Designing a nanobody against acyl carrier protein

The target is acyl carrier protein from Bacillota.

Target sequence: MTFDKLKAIIVEQFDVDEALVTPEADMQEDLGIDSLDVVDLIVIISEEFDIEIPDEAVDNIKTVGDIVAYIDSQQAE

Starting nanobody, numbered sequentially along the chain: EVQLVESGGGQVETGGSLRLSCQASGSGVSSYYFAWFRQRPGKEREFVATINARGDDTTYGSSVKGRFTISRDNAKSTVYLQMNSLKPEDTAVYYCYAYTVGGHSWGQGTQVTVSS

Predicted complex (target, then binder):
């Protein structure tokens, strides 16, 4: 669920090849999404999943899997 | 960090079934997400399946959806990939992958060979 939703967002927003969006994919090296693009992605994710992603959490996000794990940690009670 | 050891690979005929295991050890295993990747001969590594920490949210690659099932047993720190209706194109080295915020680990891989 979370992974599927995130993949759809990344593909649509940044026109990335769907096959490249995997949990191990590096946002910059594998997907070509730079740090400014990551900021844009975080705004979209915050709205889509109704969560807050503070700046210090952004520093720990390098892969798609990092984002998936973070989203779920903010929604799991 | 966690260490991963895959097992259960082998040779099986088309239409057969096989179950892979990935045993995880280290600190915080129950909080990790897990995935299976595979690398077919002459191809780049491709995504097979992923499972969340609780084991209740799974996602599959389109080429395996409906045939493969990922599951986990947190009491045994083990992740499984049940492979049914196997085809020759499923022949690959299968890798276990563990991930969490800011951390990840790969297994060494286990060979699966599906004969005609």
């Amino acid at each position: 669920m979370t992974f599927d939703k995130l993949k759809a967002i990344i593909v649509e927003q940044f026109d990335v090849d769907e096959a490249l969006v995997t949990p191990e994919a590096d946002m910059q090296e594998d997907l070509g999404i730079d740090s400014l693009d990551v900021v844009d992605l975080i705004v979209i994710i915050s709205e889509e999943f109704d969560i807050e992603i503070p700046d210090e959490a952004v520093d720990n996000i390098k892969t798609v899997g990092d984002i998936v794990a973070y989203i779920d940690s903010q929604q799991a009670e | 960090e966690v260490q991963l050891v895959e097992s259960g690979g082998g040779q099986v005929e088309t239409g057969g079934s096989l179950r892979l295991s990935c045993q995880a050890s280290g600190s915080g295993v129950s909080s990790y997400y897990f995935a299976w990747f595979r690398q077919r001969p002459g191809k780049e590594r491709e995504f097979v399946a992923t499972i969340n920490a609780r084991g209740d949210d799974t996602t599959y690659g389109s080429s395996v959806k409906g045939r493969f099932t990922i599951s986990r047993d947190n009491a045994k720190s083990t992740v499984y990939l049940q492979m049914n209706s196997l085809k020759p194109e499923d022949t690959a080295v299968y890798y276990c992958y563990a991930y969490t915020v800011g951390g990840h680990s790969w297994g060494q891989g286990t060979q699966v060979t599906v004969s005609s």

Every structure and outcome here comes from computation, and none from a binding measurement.

Trial 1. Problem: What is the predicted verdict on G102K, in the binder's CDR3? Solution: Detrimental. G102 hydrogen-bonds through its backbone to the target's D66, whereas the lysine variant cannot be placed reliably on the target. A positive charge might seem to suit an aspartate neighbour, but this spot may need glycine's small size or flexibility.

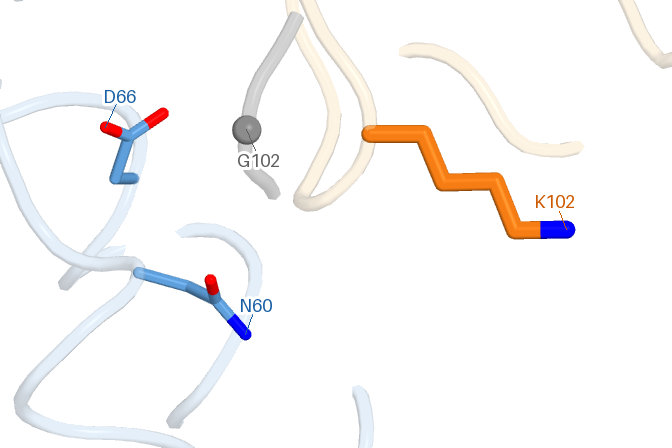
G102K beside the target's N60 and D66, with the old side chain gray, the new one orange and target residues blue. Each close-up shows one of several predicted models, with close polar atoms joined by dashes; a bond that most other predictions lack is treated as absent in the text.

Trial 2. Problem: True or false: D57E, in CDR2, is predicted to cost the binder some binding. Solution: False; predicted binding is retained. D57 rests against the target's M1 and hydrogen-bonds to its backbone. The longer glutamate keeps the packing without the bond, which suggests that bond is dispensable. The starting design remains the running best.

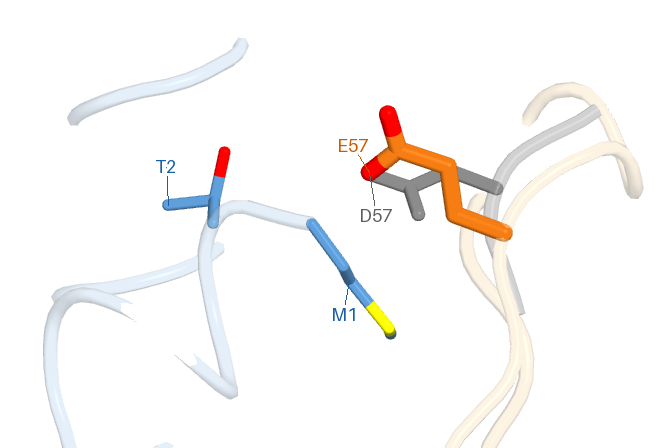
D57E with the target's M1 and T2.

Trial 3. Problem: Is gain, loss or no change expected from D57S at the same position? Solution: Essentially no change. Serine also lies against the target's M1 and gives up the hydrogen bond. Position 57 apparently needs no negative charge, though the mutation offers no advantage and is not kept.

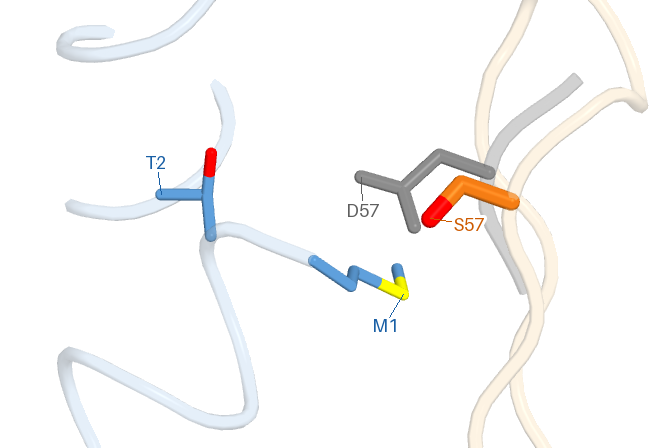
D57S near the target's M1 and T2.

Trial 4. Problem: How do the predictions judge T50L, in CDR2? Solution: Detrimental. T50 sits against P23 in a target loop, and with leucine the model finds no dependable binding arrangement. Although leucine can pair well with a proline ring, it may be too bulky for this space.

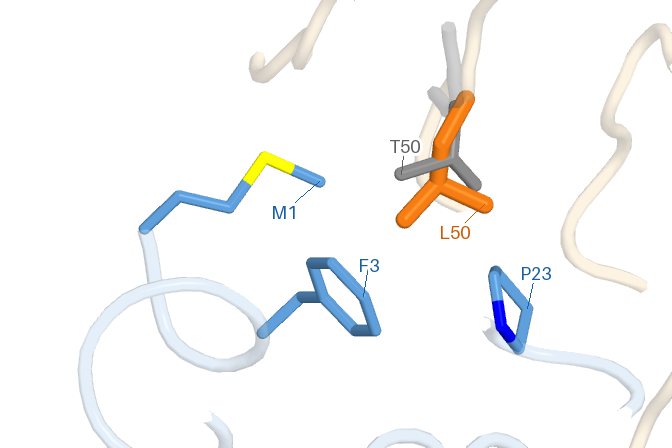
T50L with the target's M1, F3 and P23.

Trial 5. Problem: True or false: T100G, in CDR3, would reduce predicted binding. Solution: False; it stays about level. T100 only grazes the target's D66 and A69, and glycine still grazes A69. The binder's neighbouring V101 loses contact with the target's Y70, at little apparent cost. Threonine stays in the running best.

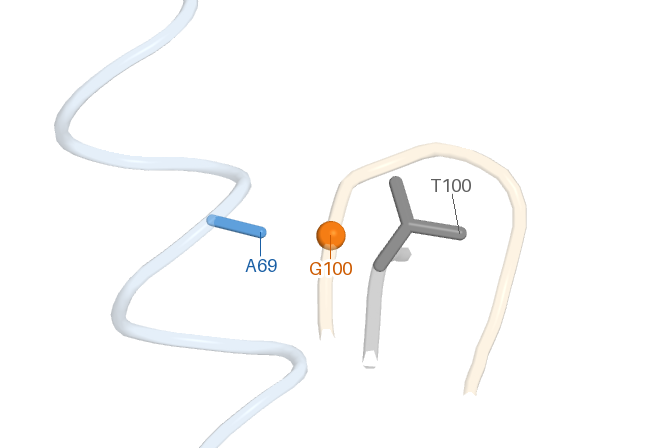
T100G beside the target's A69.

Trial 6. Problem: Does N52D, in CDR2, bring a predicted gain, loss or no change? Solution: No real change. N52 just brushes the target's D72, while aspartate makes no consistent contact. Like charges would be expected to repel, but there is little interaction to lose here. The mutation is set aside.

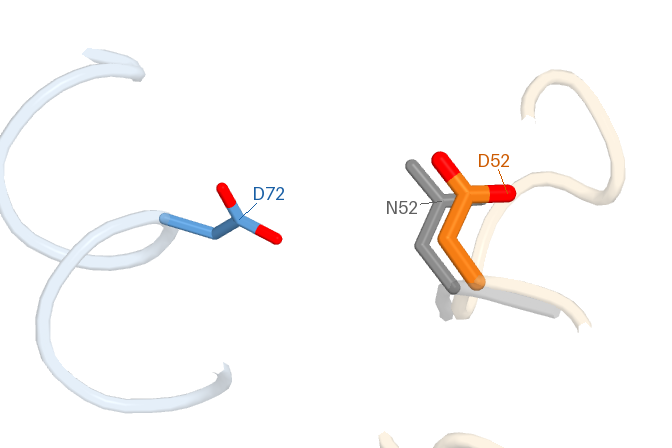
N52D and the target's D72.

Trial 7. Problem: What is the computed verdict on Y99F, in CDR3? Solution: Neutral. Phenylalanine covers the target's P23 and G65 just as tyrosine does. The ring therefore seems to do the work, with little help from the hydroxyl. The running best keeps Y99.

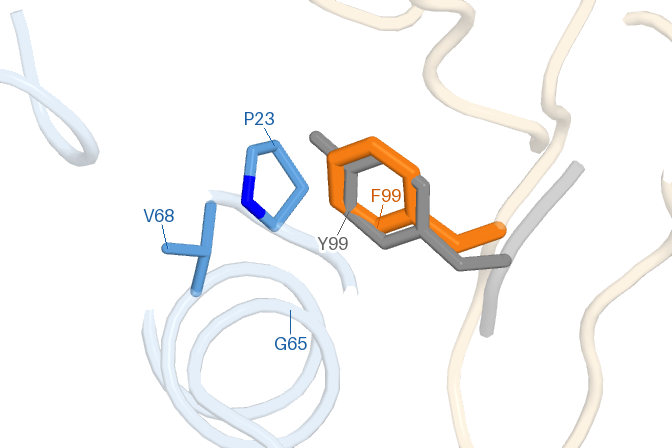
Y99F with the target's P23, G65 and V68.

Trial 8. Problem: True or false: Y33L, in CDR1, is expected to cost binding. Solution: True, and the predicted loss is large. Y33 lies across V68, A69 and D72 on a target helix and hydrogen-bonds to D72. With leucine, no convincing complex emerges. A branched, wholly nonpolar side chain may sit poorly beside that aspartate, although this does not show that tyrosine is required.

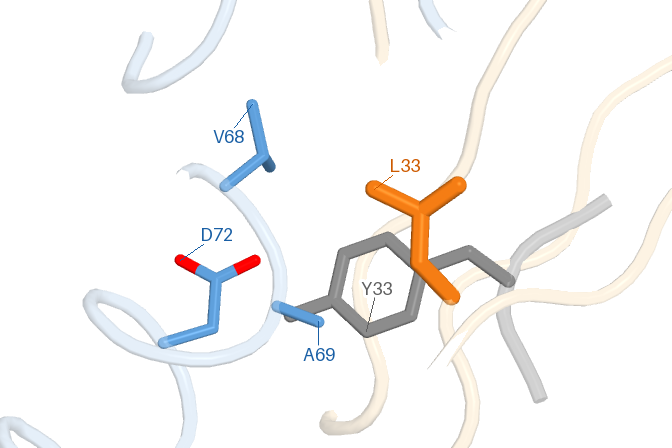
Y33L facing the target's V68, A69 and D72.

Trial 9. Problem: Gain, loss or no change in predicted binding from N52H, in CDR2? Solution: No change to speak of. Where asparagine only brushes the target's D72, histidine presses against it and forms a hydrogen bond. These added contacts bring no clear benefit, so N52 stays.

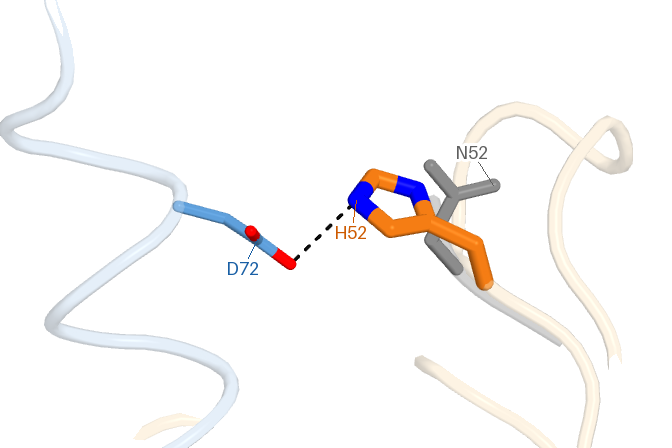
N52H alongside the target's D72.

Trial 10. Problem: What verdict do the predictions give D57A, in CDR2? Solution: Strongly detrimental. Aspartate packs and hydrogen-bonds at the target's M1, but the alanine variant has no reliable placement. The missing bond is an unlikely explanation, since glutamate and serine manage without it. Both are polar, so this position may need a side chain that interacts well with water.

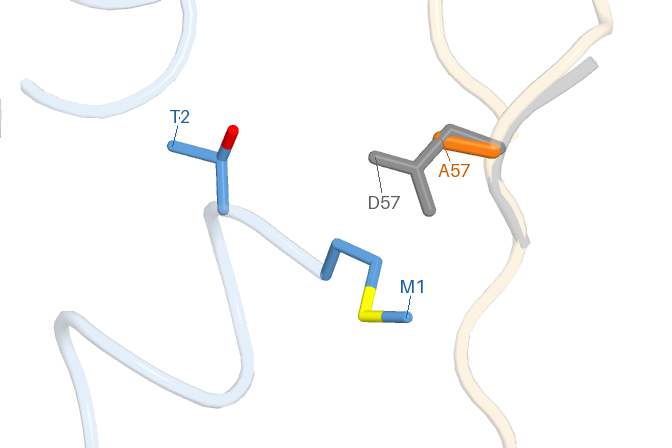
D57A laid onto the earlier design's pose, with the target's M1 and T2.

Trial 11. Problem: True or false: Y97L, in CDR3, would lower predicted binding. Solution: True, predicted binding falls. Y97 leans on P23 and E24 in the target loop, and the leucine variant's position on the target is uncertain. A broad aromatic ring probably covers this stretch better than a shorter, branched chain.

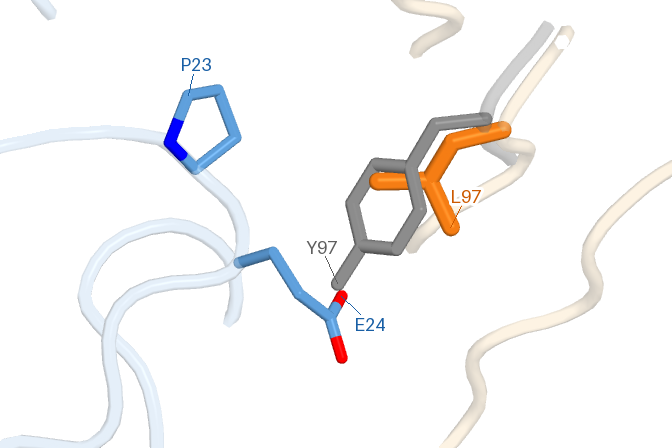
Y97L with the target's P23 and E24.

Trial 12. Problem: Should we expect gain, loss or no change from T59S, in CDR2? Solution: A predicted gain. T59 touches F3 and D4 in the target's first helix. Serine keeps the F3 contact and now hydrogen-bonds to D4, perhaps because losing the methyl group lets the hydroxyl turn toward the carboxylate. T59S enters the running best.

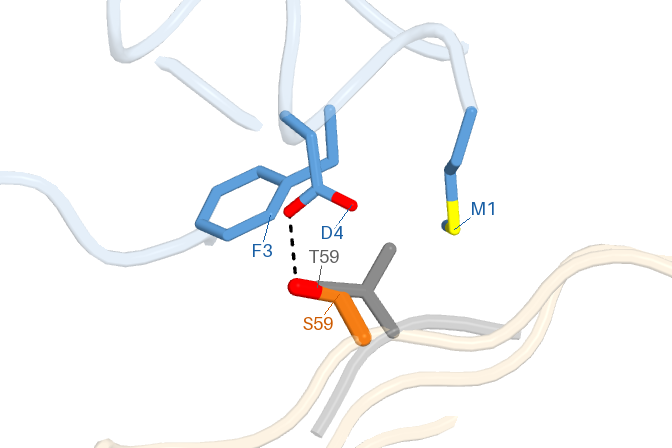
T59S beside the target's M1, F3 and D4.

Trial 13. Problem: What is the modelled verdict on S59F, at that same position? Solution: Detrimental. Phenylalanine spreads over the target's F3, D4 and K7 but cannot keep serine's hydrogen bond to D4. The binder's framework residue F47 also loses its contact with F3. A small polar group seems more useful here than extra surface, and S59 stays.

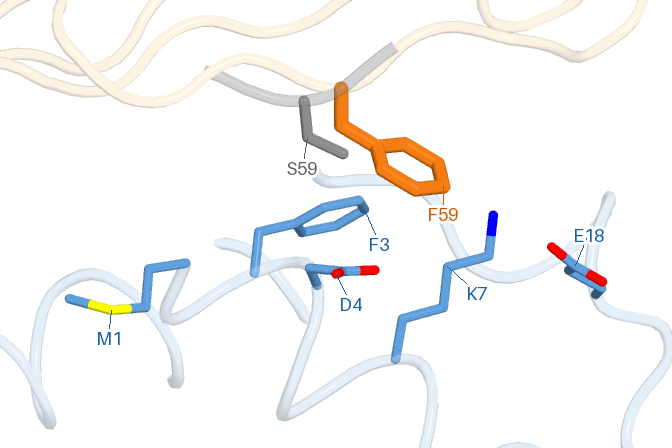
S59F with the target's M1, F3, D4, K7 and E18.

Trial 14. Problem: True or false: G103P, in CDR3, is predicted to weaken binding. Solution: False; predicted binding holds. G103 makes only glancing contact with the target's D66, and proline has no lasting contact at all. The loop seems to tolerate a stiffer backbone here, but the mutation is not carried forward.

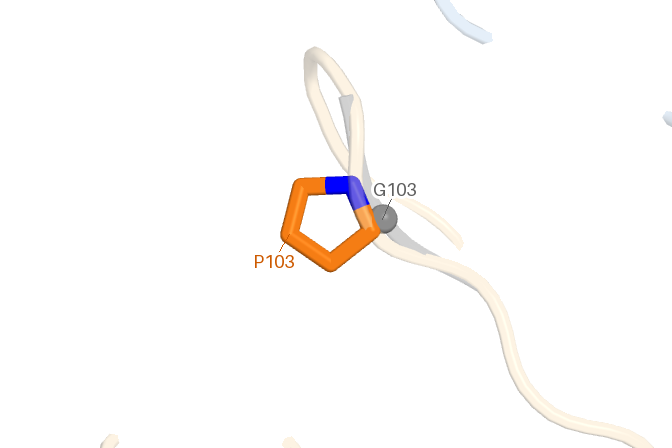
G103P, with no target residue close enough to be drawn.

Trial 15. Problem: Is the prediction for Y33S, in CDR1, gain, loss or no change? Solution: Gain. In the running best, Y33 contacts the target's V68 and D72 and hydrogen-bonds to D72. Serine makes no stable contact itself, but the binder's Y99 now reaches V68. A small polar residue may let its neighbours settle against the helix, whereas leucine, tried before T59S, retains bulk without a hydroxyl. Y33S joins T59S in the running best.

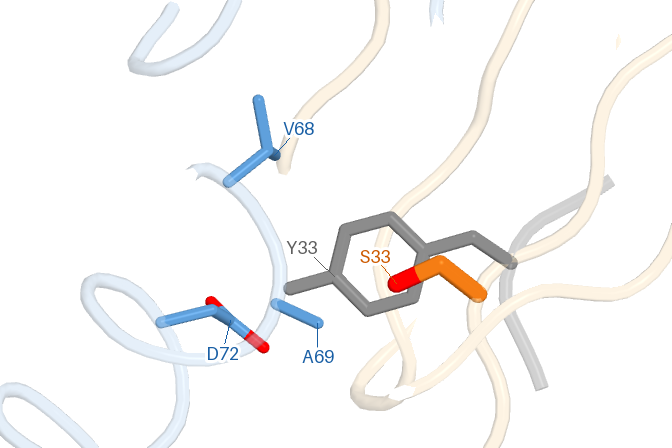
Y33S facing the target's V68, A69 and D72.

Trial 16. Problem: What is the predicted verdict on G103R, in CDR3? Solution: Beneficial. Arginine, like glycine, only skims the target's D66, so direct contacts do not explain the result. One possibility is longer-range attraction to this acidic target, which the uncharged proline would not provide. G103R is added to the running best.

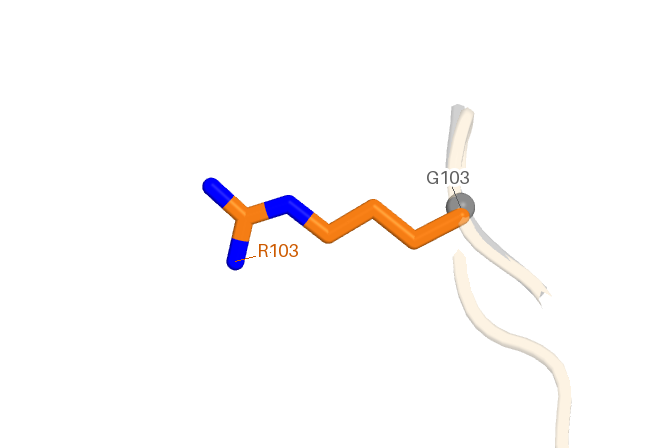
G103R, with no target residue near enough to be drawn.

Trial 17. Problem: True or false: Y99W, in CDR3, would cost predicted binding. Solution: True, by a wide margin. Y99 covers the target's P23, G65 and V68. Tryptophan keeps P23 and G65 and hydrogen-bonds to the G65 backbone, but loses V68. Elsewhere, the binder's R54 loses its bond to the backbone of the target's D72, and the binder's S59 leaves F3. The larger ring system may shift the whole nanobody, so Y99 stays.

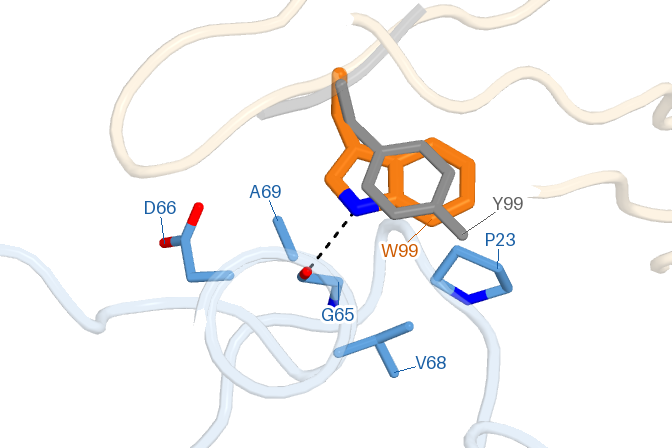
Y99W with the target's P23, G65, D66, V68 and A69.

Trial 18. Problem: Gain, loss or no change in the prediction for N52F, in CDR2? Solution: A large loss, so N52 stays. In the running best, N52 now packs against the target's D72 and hydrogen-bonds to it. The phenylalanine variant yields no trustworthy complex. Its nonpolar ring cannot supply that bond and may crowd the site. The tolerated aspartate and histidine are both polar, though they were tried when this contact was marginal.

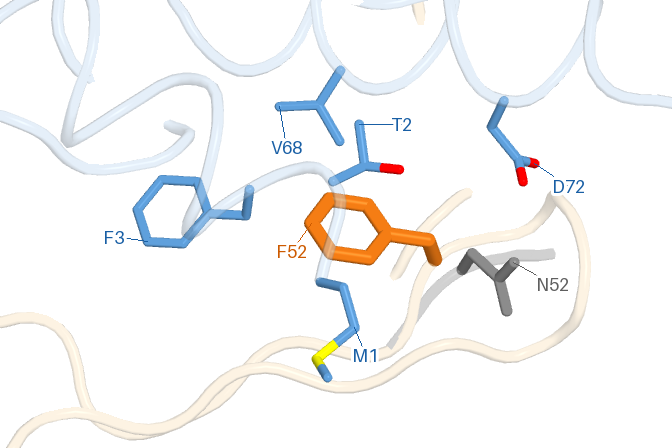
N52F laid onto the earlier design's pose, with the target's M1, T2, F3, V68 and D72.

Trial 19. Problem: What is the computed verdict on G102L, in CDR3? Solution: Strongly detrimental. Leucine touches the target's N60, but glycine's backbone hydrogen bond to D66 disappears, as does the bond from the binder's R54 to the D72 backbone. Together with the lysine result, this suggests that a sizeable side chain disturbs the loop's fit. G102 stays.

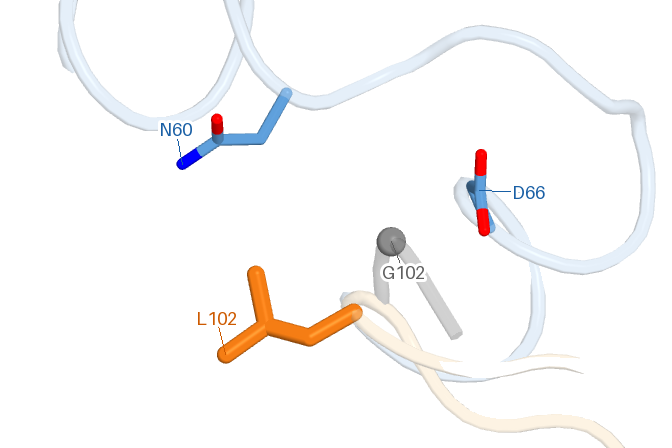
G102L beside the target's N60 and D66.

The best design overall carries Y33S, T59S and G103R. Its interface is modelled with confidence, and its predicted binding is far better than the starting design's.

Final sequence: EVQLVESGGGQVETGGSLRLSCQASGSGVSSYSFAWFRQRPGKEREFVATINARGDDTSYGSSVKGRFTISRDNAKSTVYLQMNSLKPEDTAVYYCYAYTVGRHSWGQGTQVTVSS

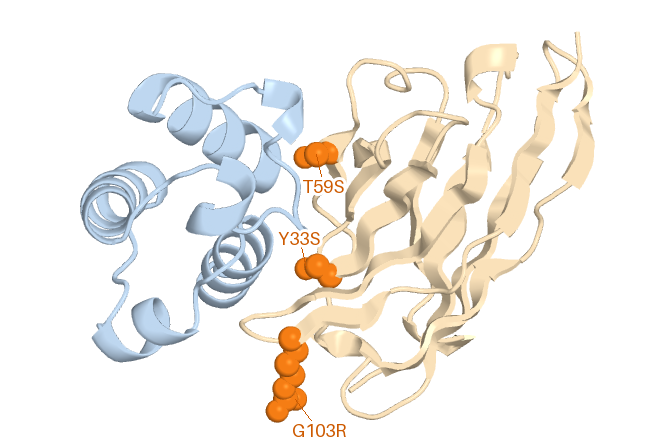
The whole final complex, with the target pale blue, the binder pale orange and the side chains that differ from the start as orange spheres.

What does this target want from a binder? Around its T22–E24 loop, the predictions favor aromatic cover. The binder's Y97 and Y99 supply it, alongside framework residues F37, F47 and W106, which were not varied. Position 99 takes tyrosine or phenylalanine but fares badly with tryptophan, and leucine is a poor substitute at 97.

At the target's N-terminus, the predictions favor modestly sized polar residues: serine at binder position 59 to bond with D4, a polar side chain at 57 beside M1, and threonine at 50 against F3. They disfavor phenylalanine at 59, alanine at 57 and leucine at 50.

Along the target's G65–D72 helix, the modelled binder packs V101 against A69 and Y70, while N52 bonds to D72 and R54 forms a salt bridge with it. Here the predictions favor glycine at binder position 102 for its backbone bond to D66, a polar residue at 52, serine at 33 and arginine at 103. Lysine or leucine at 102, phenylalanine at 52 and leucine at 33 are the choices to avoid.